The surface that the binder covers runs from a helix, across a neighbouring strand, to a short helix and the loop beyond it. It belongs to ribosomal RNA small subunit methyltransferase G from Candidatus Dependentiae, and the chain shown may be one domain of that protein. The binder is a 69-residue miniprotein with two helices joined by a loop. Every structure and effect described here comes from a computed model of the complex, and none is measured.

Target sequence: MEKEIKNQILWDNFAKRNLLSSEQIDQFKKYYNLLIEHNKLYNITAITDLESIINDHFEDSLALSKAVDLNNKVIVDVGSGGGFPGIPLKIRDNSLKVILIEVILKKVNFLETVIEELNLDNIETCNLDWRTFLRTPQEPLENKVDYFCARASLHTDELLRVFKPSSFYKNSSIVYWASKNWIPTKEEKELIYKTYSYQNDNKQRQLIFFKSKI

Starting binder sequence: SEDEDLDAAIAQMRVRIENVQRRIRQVASGVGSTLSASQRADAVRRLQEQLGEKVRALQYLQARRAARQ

Computed backbone of the complex, before any changes:
Amino acid sequence: MEKEIKNQILWDNFAKRNLLSSEQIDQFKKYYNLLIEHNKLYNITAITDLESIINDHFEDSLALSKAVDLNNKVIVDVGSGGGFPGIPLKIRDNSLKVILIEVILKKVNFLETVIEELNLDNIETCNLDWRTFLRTPQEPLENKVDYFCARASLHTDELLRVFKPSSFYKNSSIVYWASKNWIPTKEEKELIYKTYSYQNDNKQRQLIFFKSKI
Amino acid sequence: SEDEDLDAAIAQMRVRIENVQRRIRQVASGVGSTLSASQRADAVRRLQEQLGEKVRALQYLQARRAARQ
């Protein structure tokens, strides 16, 4: 069928752009099918067509892997929702340790289903909010998180307000997925140590890297 | 207070343990899964590993809390 040929081309191009193995592409295909199936129940994403999910969710999530070396890093996906960016990053780099923070239990259950069905290891969910996670002394994870990732979840004012030097994660960075038009406040600008500009299809995007205060 | 934070962390770790235990039962049942029986057994083993890690984390938090009494 013509649609099947178009879909194959979309997957092939996605795989080529991101240097994905056949196993990784099979995982992304399974993930897409799970998203569409469960979106009927939970309204996880506003978009459902394959091309838009590849471009606006999968590719956009993978921007971090192009900006920094993620080998053997630990990331925390703040307000993970459908698993973006945490699950795409995990599929792309199997050495990552990933924690998916999500307050809505039905979404946590979906994330667990994805982890199981994709046969992912060294990844787990955490049904806590951002503030509670930062205040919890979880020794195996404390001082070992490289990046707290925030994409389409909390705004920078909320992310940074509770991310204080006295937290158990003061040596970590926050990575914020933003449009090209995002503008920091004066206080936020002082915490920015790196930006990374990129383009998904025809949309211009950037990653903003914040360090903790002092 | 640090005591209140530790009490909250202990309570949340207990909830996380219960959730992993529930997930193990769901995976083992095979209901709604595309995985083979062999793949489900592998998933259960990974979840059992997570459970062990969380139990040890709970024990650590409890020891820290007891040391403050």

On the target, the first of these helices carries Asn109, Glu112, Glu116 and Glu117, and the strand runs from Ile123 to Cys126. Leu128, Phe133, Arg135, Pro137 and Leu141 lie in and around the short helix and the loop that follows it.

Each variant is made from, and compared with, the best design so far, called the parent. The first parent is the starting binder, which the model cannot place on the target with confidence.

## Variant 1: position 34

The substitution p.Thr34Asn, in the binder's loop, leaves predicted affinity essentially unchanged. A small, branched hydroxyl side chain gives way to an amide, and both can donate and accept hydrogen bonds. Neither version docks reliably, so there are no dependable contacts to compare. The parent keeps Thr34.

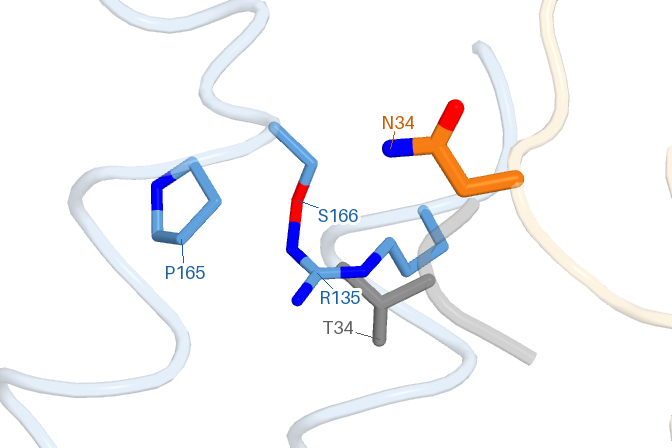
The site of p.Thr34Asn near target Arg135, Pro165 and Ser166, with the old binder laid onto the new pose; in the close-ups the old side chain is gray, the new one orange and target residues blue. The close-ups each come from a single predicted structure, whose polar contacts are dashed; the text goes by what most predictions agree on, which may be fewer bonds.

## Variant 2: positions 46 and 61

With p.Arg46Val and p.Leu61Glu together in the second helix, predicted affinity decreases. The first removes a positive charge and introduces a branched residue less suited to helices, while the second puts an acid in place of a hydrophobic group. The binding mode remains uncertain, and the loss cannot be assigned to either substitution. Both are discarded.

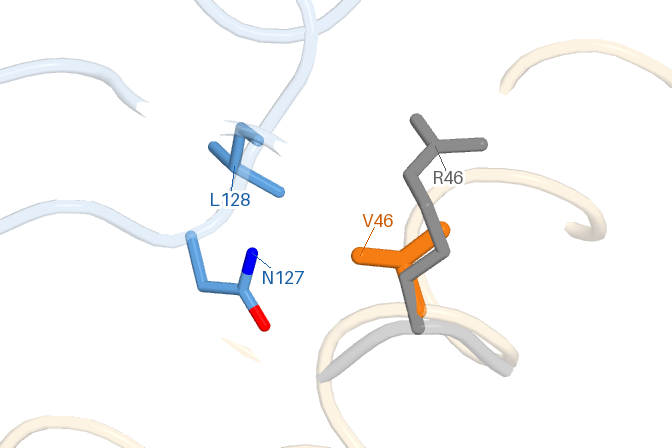
The site of p.Arg46Val with target Asn127 and Leu128, the old binder laid onto the new pose.

## Variant 3: positions 6 and 46

Pairing p.Leu6Met in the first helix with p.Arg46Met in the second also decreases predicted affinity. Again no trustworthy pose emerges. This variant and the previous one both lose Arg46, which hints that its charge is useful against an acidic surface, but each carries another substitution that could be responsible. The parent stands.

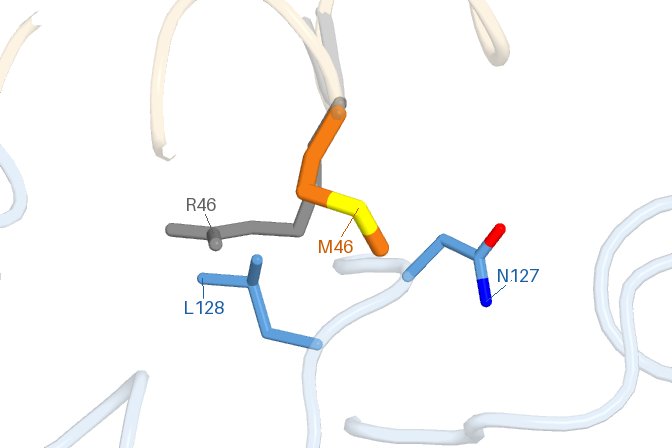
The site of p.Arg46Met with target Asn127 and Leu128, the old binder laid onto the new pose.

## Variant 4: positions 12 and 27

Predicted affinity decreases when p.Gln12Lys and p.Val27Ser enter the first helix together. One turns a neutral amide into a cation, and the other trades a small hydrophobic group for a hydroxyl. With the binder's placement unresolved before and after, contacts offer no explanation, and neither substitution is kept.

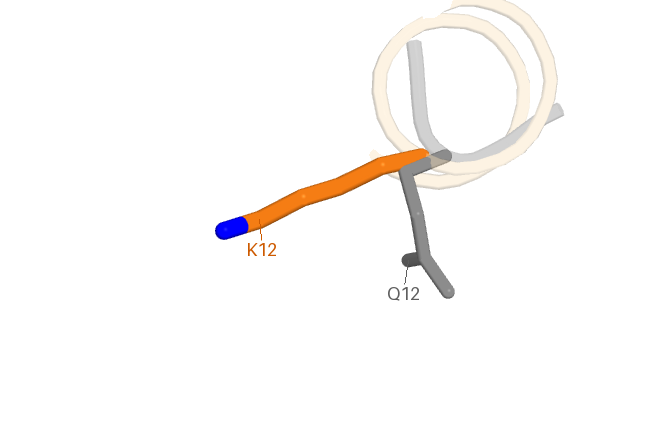
The site of p.Gln12Lys, the old binder laid onto the new pose, with no target residue near enough to draw.

## Variant 5: position 16

The charge reversal p.Arg16Glu, in the first helix, brings a decrease in predicted affinity. An added acid could be unwelcome near the target's many glutamates, although without a settled pose no particular repulsion can be identified. Arg16 stays.

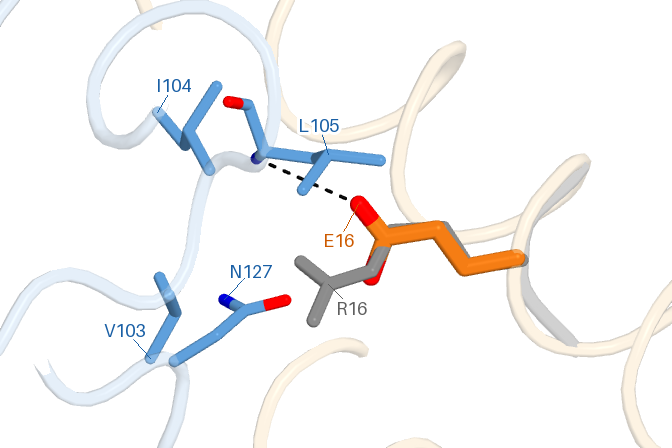
The site of p.Arg16Glu with target Val103, Ile104, Leu105 and Asn127, the old binder laid onto the new pose.

## Variant 6: position 54

For p.Lys54Leu, in the second helix, predicted affinity decreases. Leucine suits a helix and preserves much of lysine's hydrocarbon bulk, but lacks its charged tip. The complex is still too uncertain to show what that tip does, and the variant is set aside.

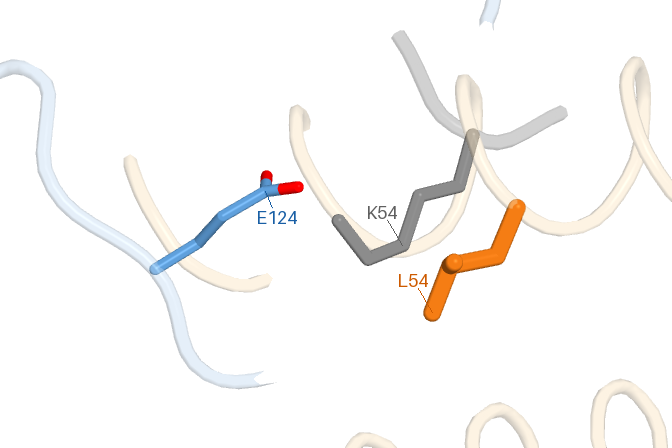
The site of p.Lys54Leu beside target Glu124.

## Variant 7: position 54

A polar replacement at the same site, p.Lys54Asn, likewise decreases predicted affinity. Since a hydrophobic residue and a neutral polar one both fall short, the likely common cause is the loss of lysine's charge or reach. This inference rests on chemistry alone, as docking remains unreliable. The parent retains Lys54.

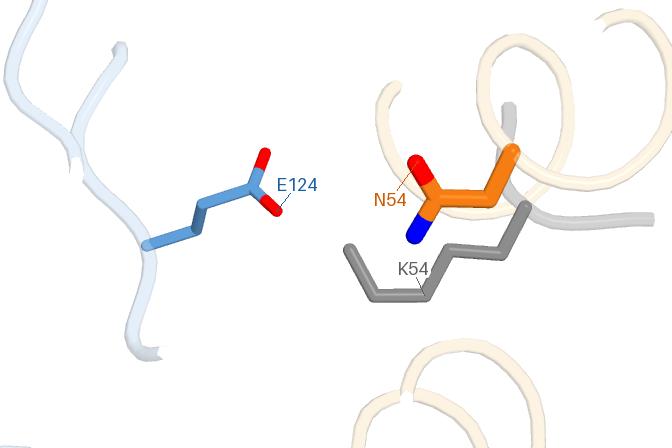
The site of p.Lys54Asn beside target Glu124.

## Variant 8: position 60

Predicted affinity holds roughly steady with p.Tyr60Glu, late in the second helix. The new glutamate makes no persistent contact with the target. A position that tolerates the exchange of an aromatic ring for an acid probably contributes little to recognition at this stage. The substitution is not adopted.

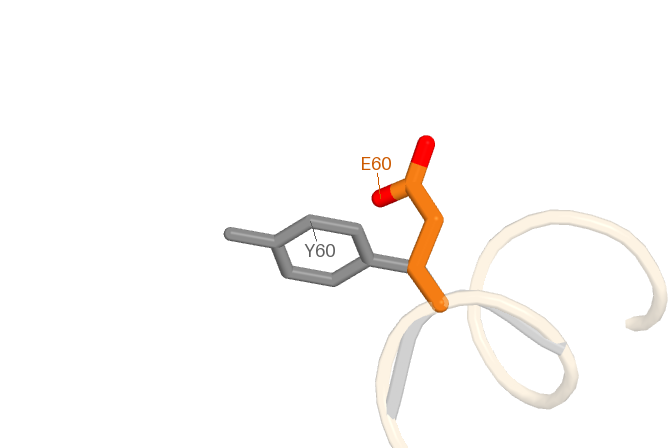
The site of p.Tyr60Glu, the old binder laid onto the new pose, with no target residue within drawing range.

## Variant 9: position 11

With p.Ala11Leu in the first helix, predicted affinity increases. The binder now takes up a definable position, yet Leu11 has no lasting contact with the target, so direct interactions do not explain the gain. The larger hydrophobic side chain may steady the binder's helices or favor one orientation. This variant becomes the parent.

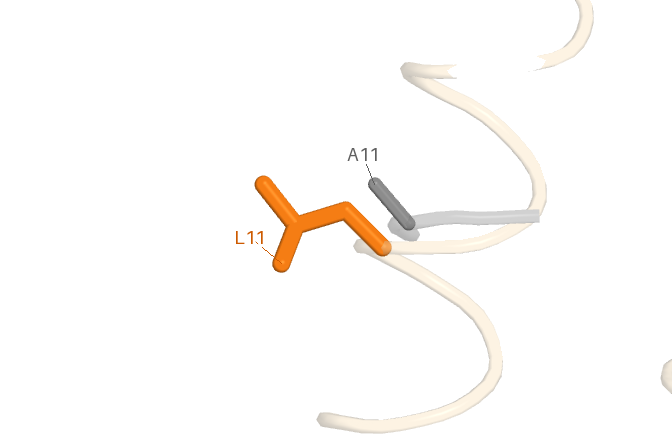
The site of p.Ala11Leu, with no target residue close enough to be shown.

## Variant 10: positions 26 and 57

Combining p.Gln26Arg in the first helix with p.Ala57Val in the second increases predicted affinity. Gln26 has no regular partner, whereas Arg26 forms salt bridges with target Glu112 and Glu116 and a hydrogen bond to Asn109. These residues line one face of a helix, and arginine's long arm and broad guanidinium group are well suited to spanning them. At position 57, alanine only grazes target Glu139, while valine rests against Leu141, a better match for its hydrocarbon.

The binder also shifts. Its Ala8 and Ala9 settle against target Arg135 and Pro137, and its Gln12 hydrogen-bonds to the backbone of Phe133. Binder Glu53 moves away from the like charge of target Glu124. In exchange, binder Arg23 loses its salt bridge to Glu112, and binder Leu35 its packing against Glu117. This comparison cannot divide the credit between the substitutions, and both pass into the new parent.

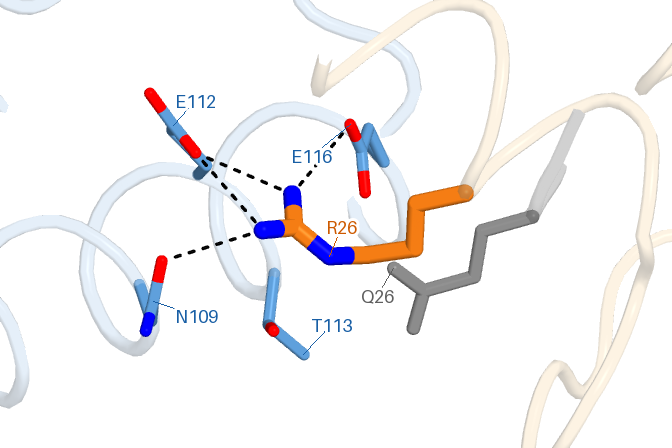
The site of p.Gln26Arg with target Asn109, Glu112, Thr113 and Glu116.

## Variant 11: position 26

Shortening the side chain through p.Arg26Ser decreases predicted affinity. Serine is uncharged and keeps none of arginine's links to target Asn109, Glu112 and Glu116. Binder Asn19 and Arg23 also lose their hydrogen bonds to the target backbone at Thr125 and Ile123, which suggests that Arg26 helps hold the first helix against the strand. New packing of binder Val57 on target Pro140 does not compensate, and Arg26 remains.

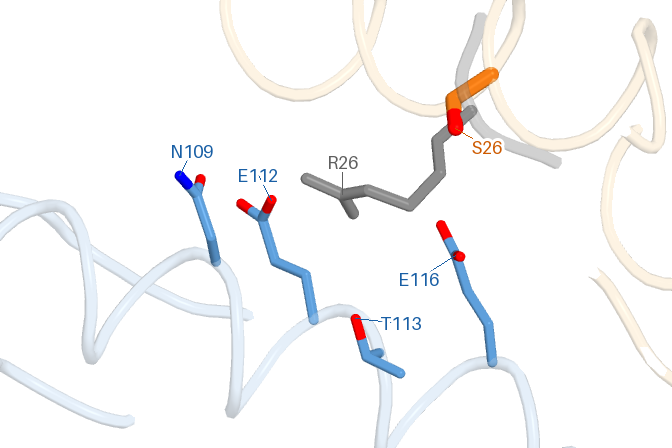
The site of p.Arg26Ser with target Asn109, Glu112, Thr113 and Glu116.

## Variant 12: position 8

The substitution p.Ala8Ser, early in the first helix, makes no appreciable difference to predicted affinity. Alanine lies against target Arg135, while serine only brushes Arg135 and Thr132. Further along, binder Asn19 exchanges the Thr125 backbone for Glu112 as its hydrogen-bond partner, binder Val15 leaves Asn127, and binder Arg23 releases the Ile123 backbone. These rearrangements appear to cost little overall, and the parent keeps Ala8.

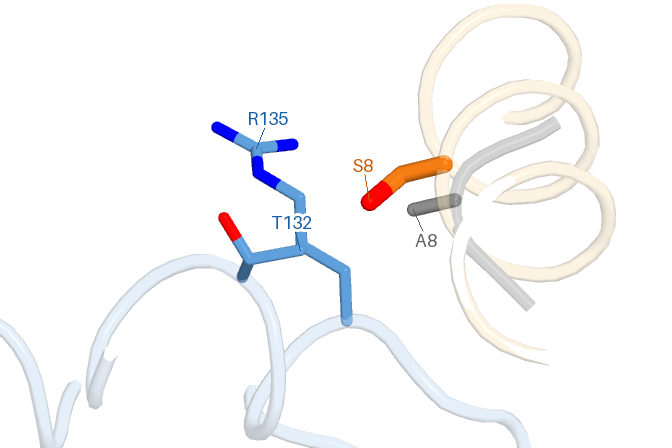
The site of p.Ala8Ser with target Thr132 and Arg135.

## Variant 13: position 26

On the reversion p.Arg26Gln, predicted affinity decreases. Glutamine is longer than serine and can form hydrogen bonds, but it too fails to engage target Asn109, Glu112 or Glu116. The binder moves, regaining the packing of its Leu35 on target Glu117 while its Ala8 leaves Arg135 and its Gln12 leaves Phe133.

Because Val57 is still present, this variant isolates a contribution from Arg26. Together with the serine result, it suggests that the site calls for a positive charge on a long side chain. The separate value of Val57 remains unknown, and the parent is unchanged.

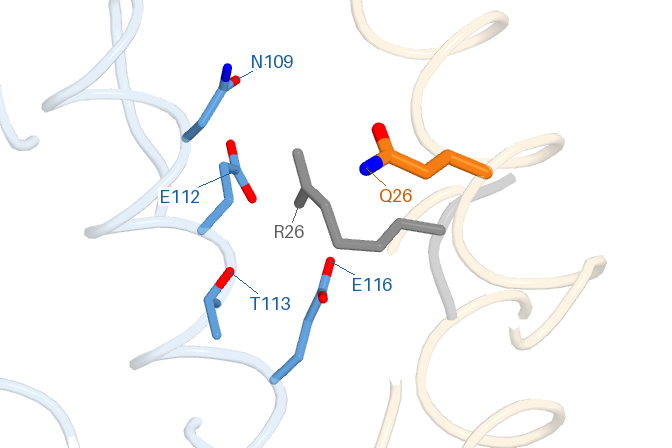
The site of p.Arg26Gln with target Asn109, Glu112, Thr113 and Glu116.

## Variant 14: position 35

Predicted affinity decreases sharply with p.Leu35Ala in the binder's loop. In the parent, Leu35 makes only glancing contact with target Glu116 and Glu117, yet with alanine there the model can no longer place the binder reliably. Such light contact does not account for so large an effect. Leucine may instead support the loop or the packing between the binder's helices, and it is retained.

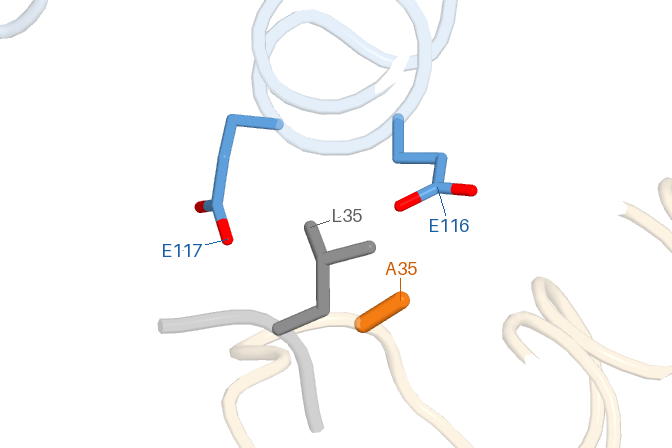
The site of p.Leu35Ala with target Glu116 and Glu117.

## Variant 15: position 19

The substitution p.Asn19Ser, midway along the first helix, produces a large increase in predicted affinity. In the parent, Asn19 hydrogen-bonds to the backbone of target Thr125. Ser19 bonds to both Thr125 and Glu112, tying the binder to the target's strand and helix at once.

A hydroxyl can donate and accept hydrogen bonds within very little space, and its compactness probably lets it sit between partners that asparagine engages only separately, as in the parent and variant 12. Serine is carried forward into the new parent.

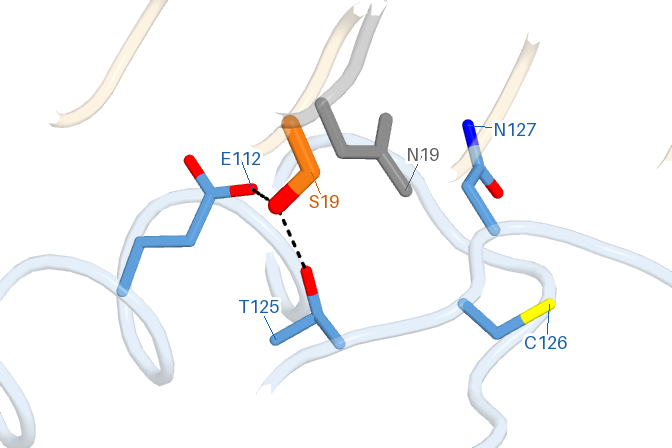
The site of p.Asn19Ser with target Glu112, Thr125, Cys126 and Asn127.

## Variant 16: position 12

A decrease in predicted affinity follows p.Gln12Ile in the first helix. Gln12 lies against target Leu128 and Phe133 while hydrogen-bonding to Thr136 and the Phe133 backbone. Isoleucine packs against these same residues but cannot supply the hydrogen bonds, so a site that looks hydrophobic appears to need a polar tip as well.

Nearby, binder Leu11 loses the contact it has by now formed with target Leu128. Binder Arg16 gives up its salt bridge to Glu142 and approaches the like charge of target Lys97. New contacts from binder Val15 to Leu128 and from binder Arg23 to Glu116 do not make up the difference, and Gln12 stays.

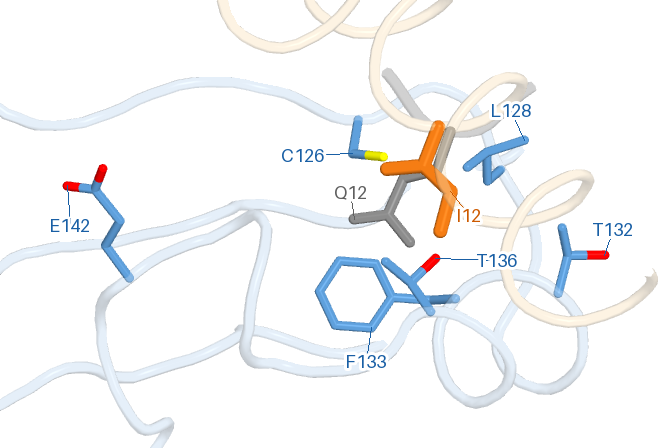
The site of p.Gln12Ile with target Cys126, Leu128, Thr132, Phe133, Thr136 and Glu142.

## Variant 17: positions 19 and 26

When p.Ser19Phe and p.Arg26Lys are made together in the first helix, predicted affinity decreases steeply. Phe19 presses against target Glu112, Ile115 and Glu116 in place of serine's hydrogen bonds. Lys26 keeps a positive charge but only skims Glu116, without arginine's salt bridges.

The binder is displaced, with its Gln12 meeting target Asn127 and its Met13 meeting Gln138. Its Glu4, Ala9 and Leu11 lose Arg135, Pro137 and Leu128, respectively. The bulky ring may force the helix out of position, or lysine may substitute poorly for arginine; the pair cannot distinguish these causes. Neither substitution is kept.

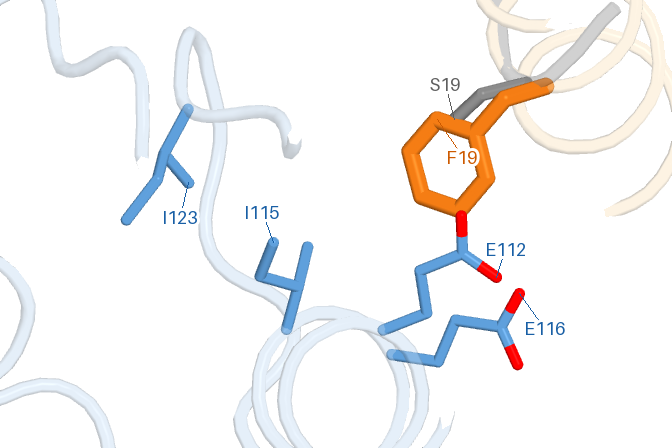
The site of p.Ser19Phe with target Glu112, Ile115, Glu116 and Ile123, the old binder laid onto the new pose.

## The resulting design

The best design overall is variant 15, which carries p.Ala11Leu, p.Asn19Ser, p.Gln26Arg and p.Ala57Val. Its predicted affinity is far above that of the starting binder, and its interface is modelled with confidence.

Final binder sequence: SEDEDLDAAILQMRVRIESVQRRIRRVASGVGSTLSASQRADAVRRLQEQLGEKVRVLQYLQARRAARQ

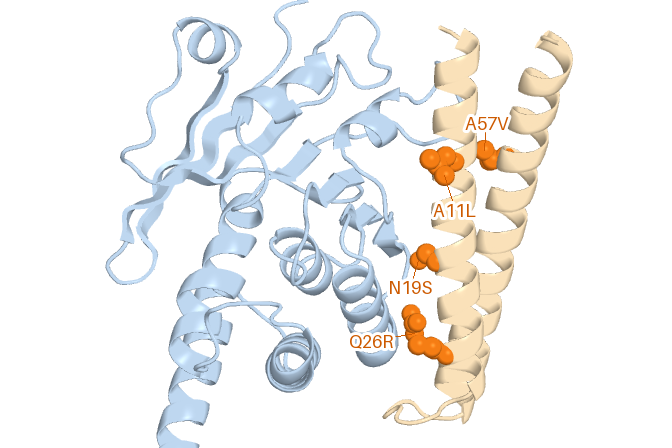
The whole final complex, with the target pale blue, the binder pale orange and side chains that differ from the start as orange spheres.

## What the target asks of a binder

The predictions favor a helix that presents positive charge to the target's acidic residues. Binder Arg26, the best-supported example, pairs with Glu112 and Glu116. In the final model, binder Arg22 also pairs with Glu112, and binder Arg16 with Glu124 and Glu142. From the second helix, Arg46 and Lys54 reach target Asp121 and Glu124. At the far end the polarity reverses, with binder Glu4 and Asp5 meeting target Arg135, although these positions are untested.

Between the charged regions, the predictions favor precisely sized polar groups: a small hydroxyl at binder position 19 for Glu112 and Thr125, and a glutamine at position 12 that both packs and hydrogen-bonds around Phe133. Hydrophobic support comes from binder Leu11 on Leu128, Val15 on Cys126 and Asn127, and Val57 on Leu141. In the loop, Ser33 and Thr34 hydrogen-bond to target Glu117, and Leu35 is worth preserving despite its scant contact.

The changes to avoid, on these predictions, are neutral residues at positions 26 and 54, an acid at 16, a purely hydrophobic side chain at 12, alanine at 35, and the combination of an aromatic ring at 19 with lysine at 26.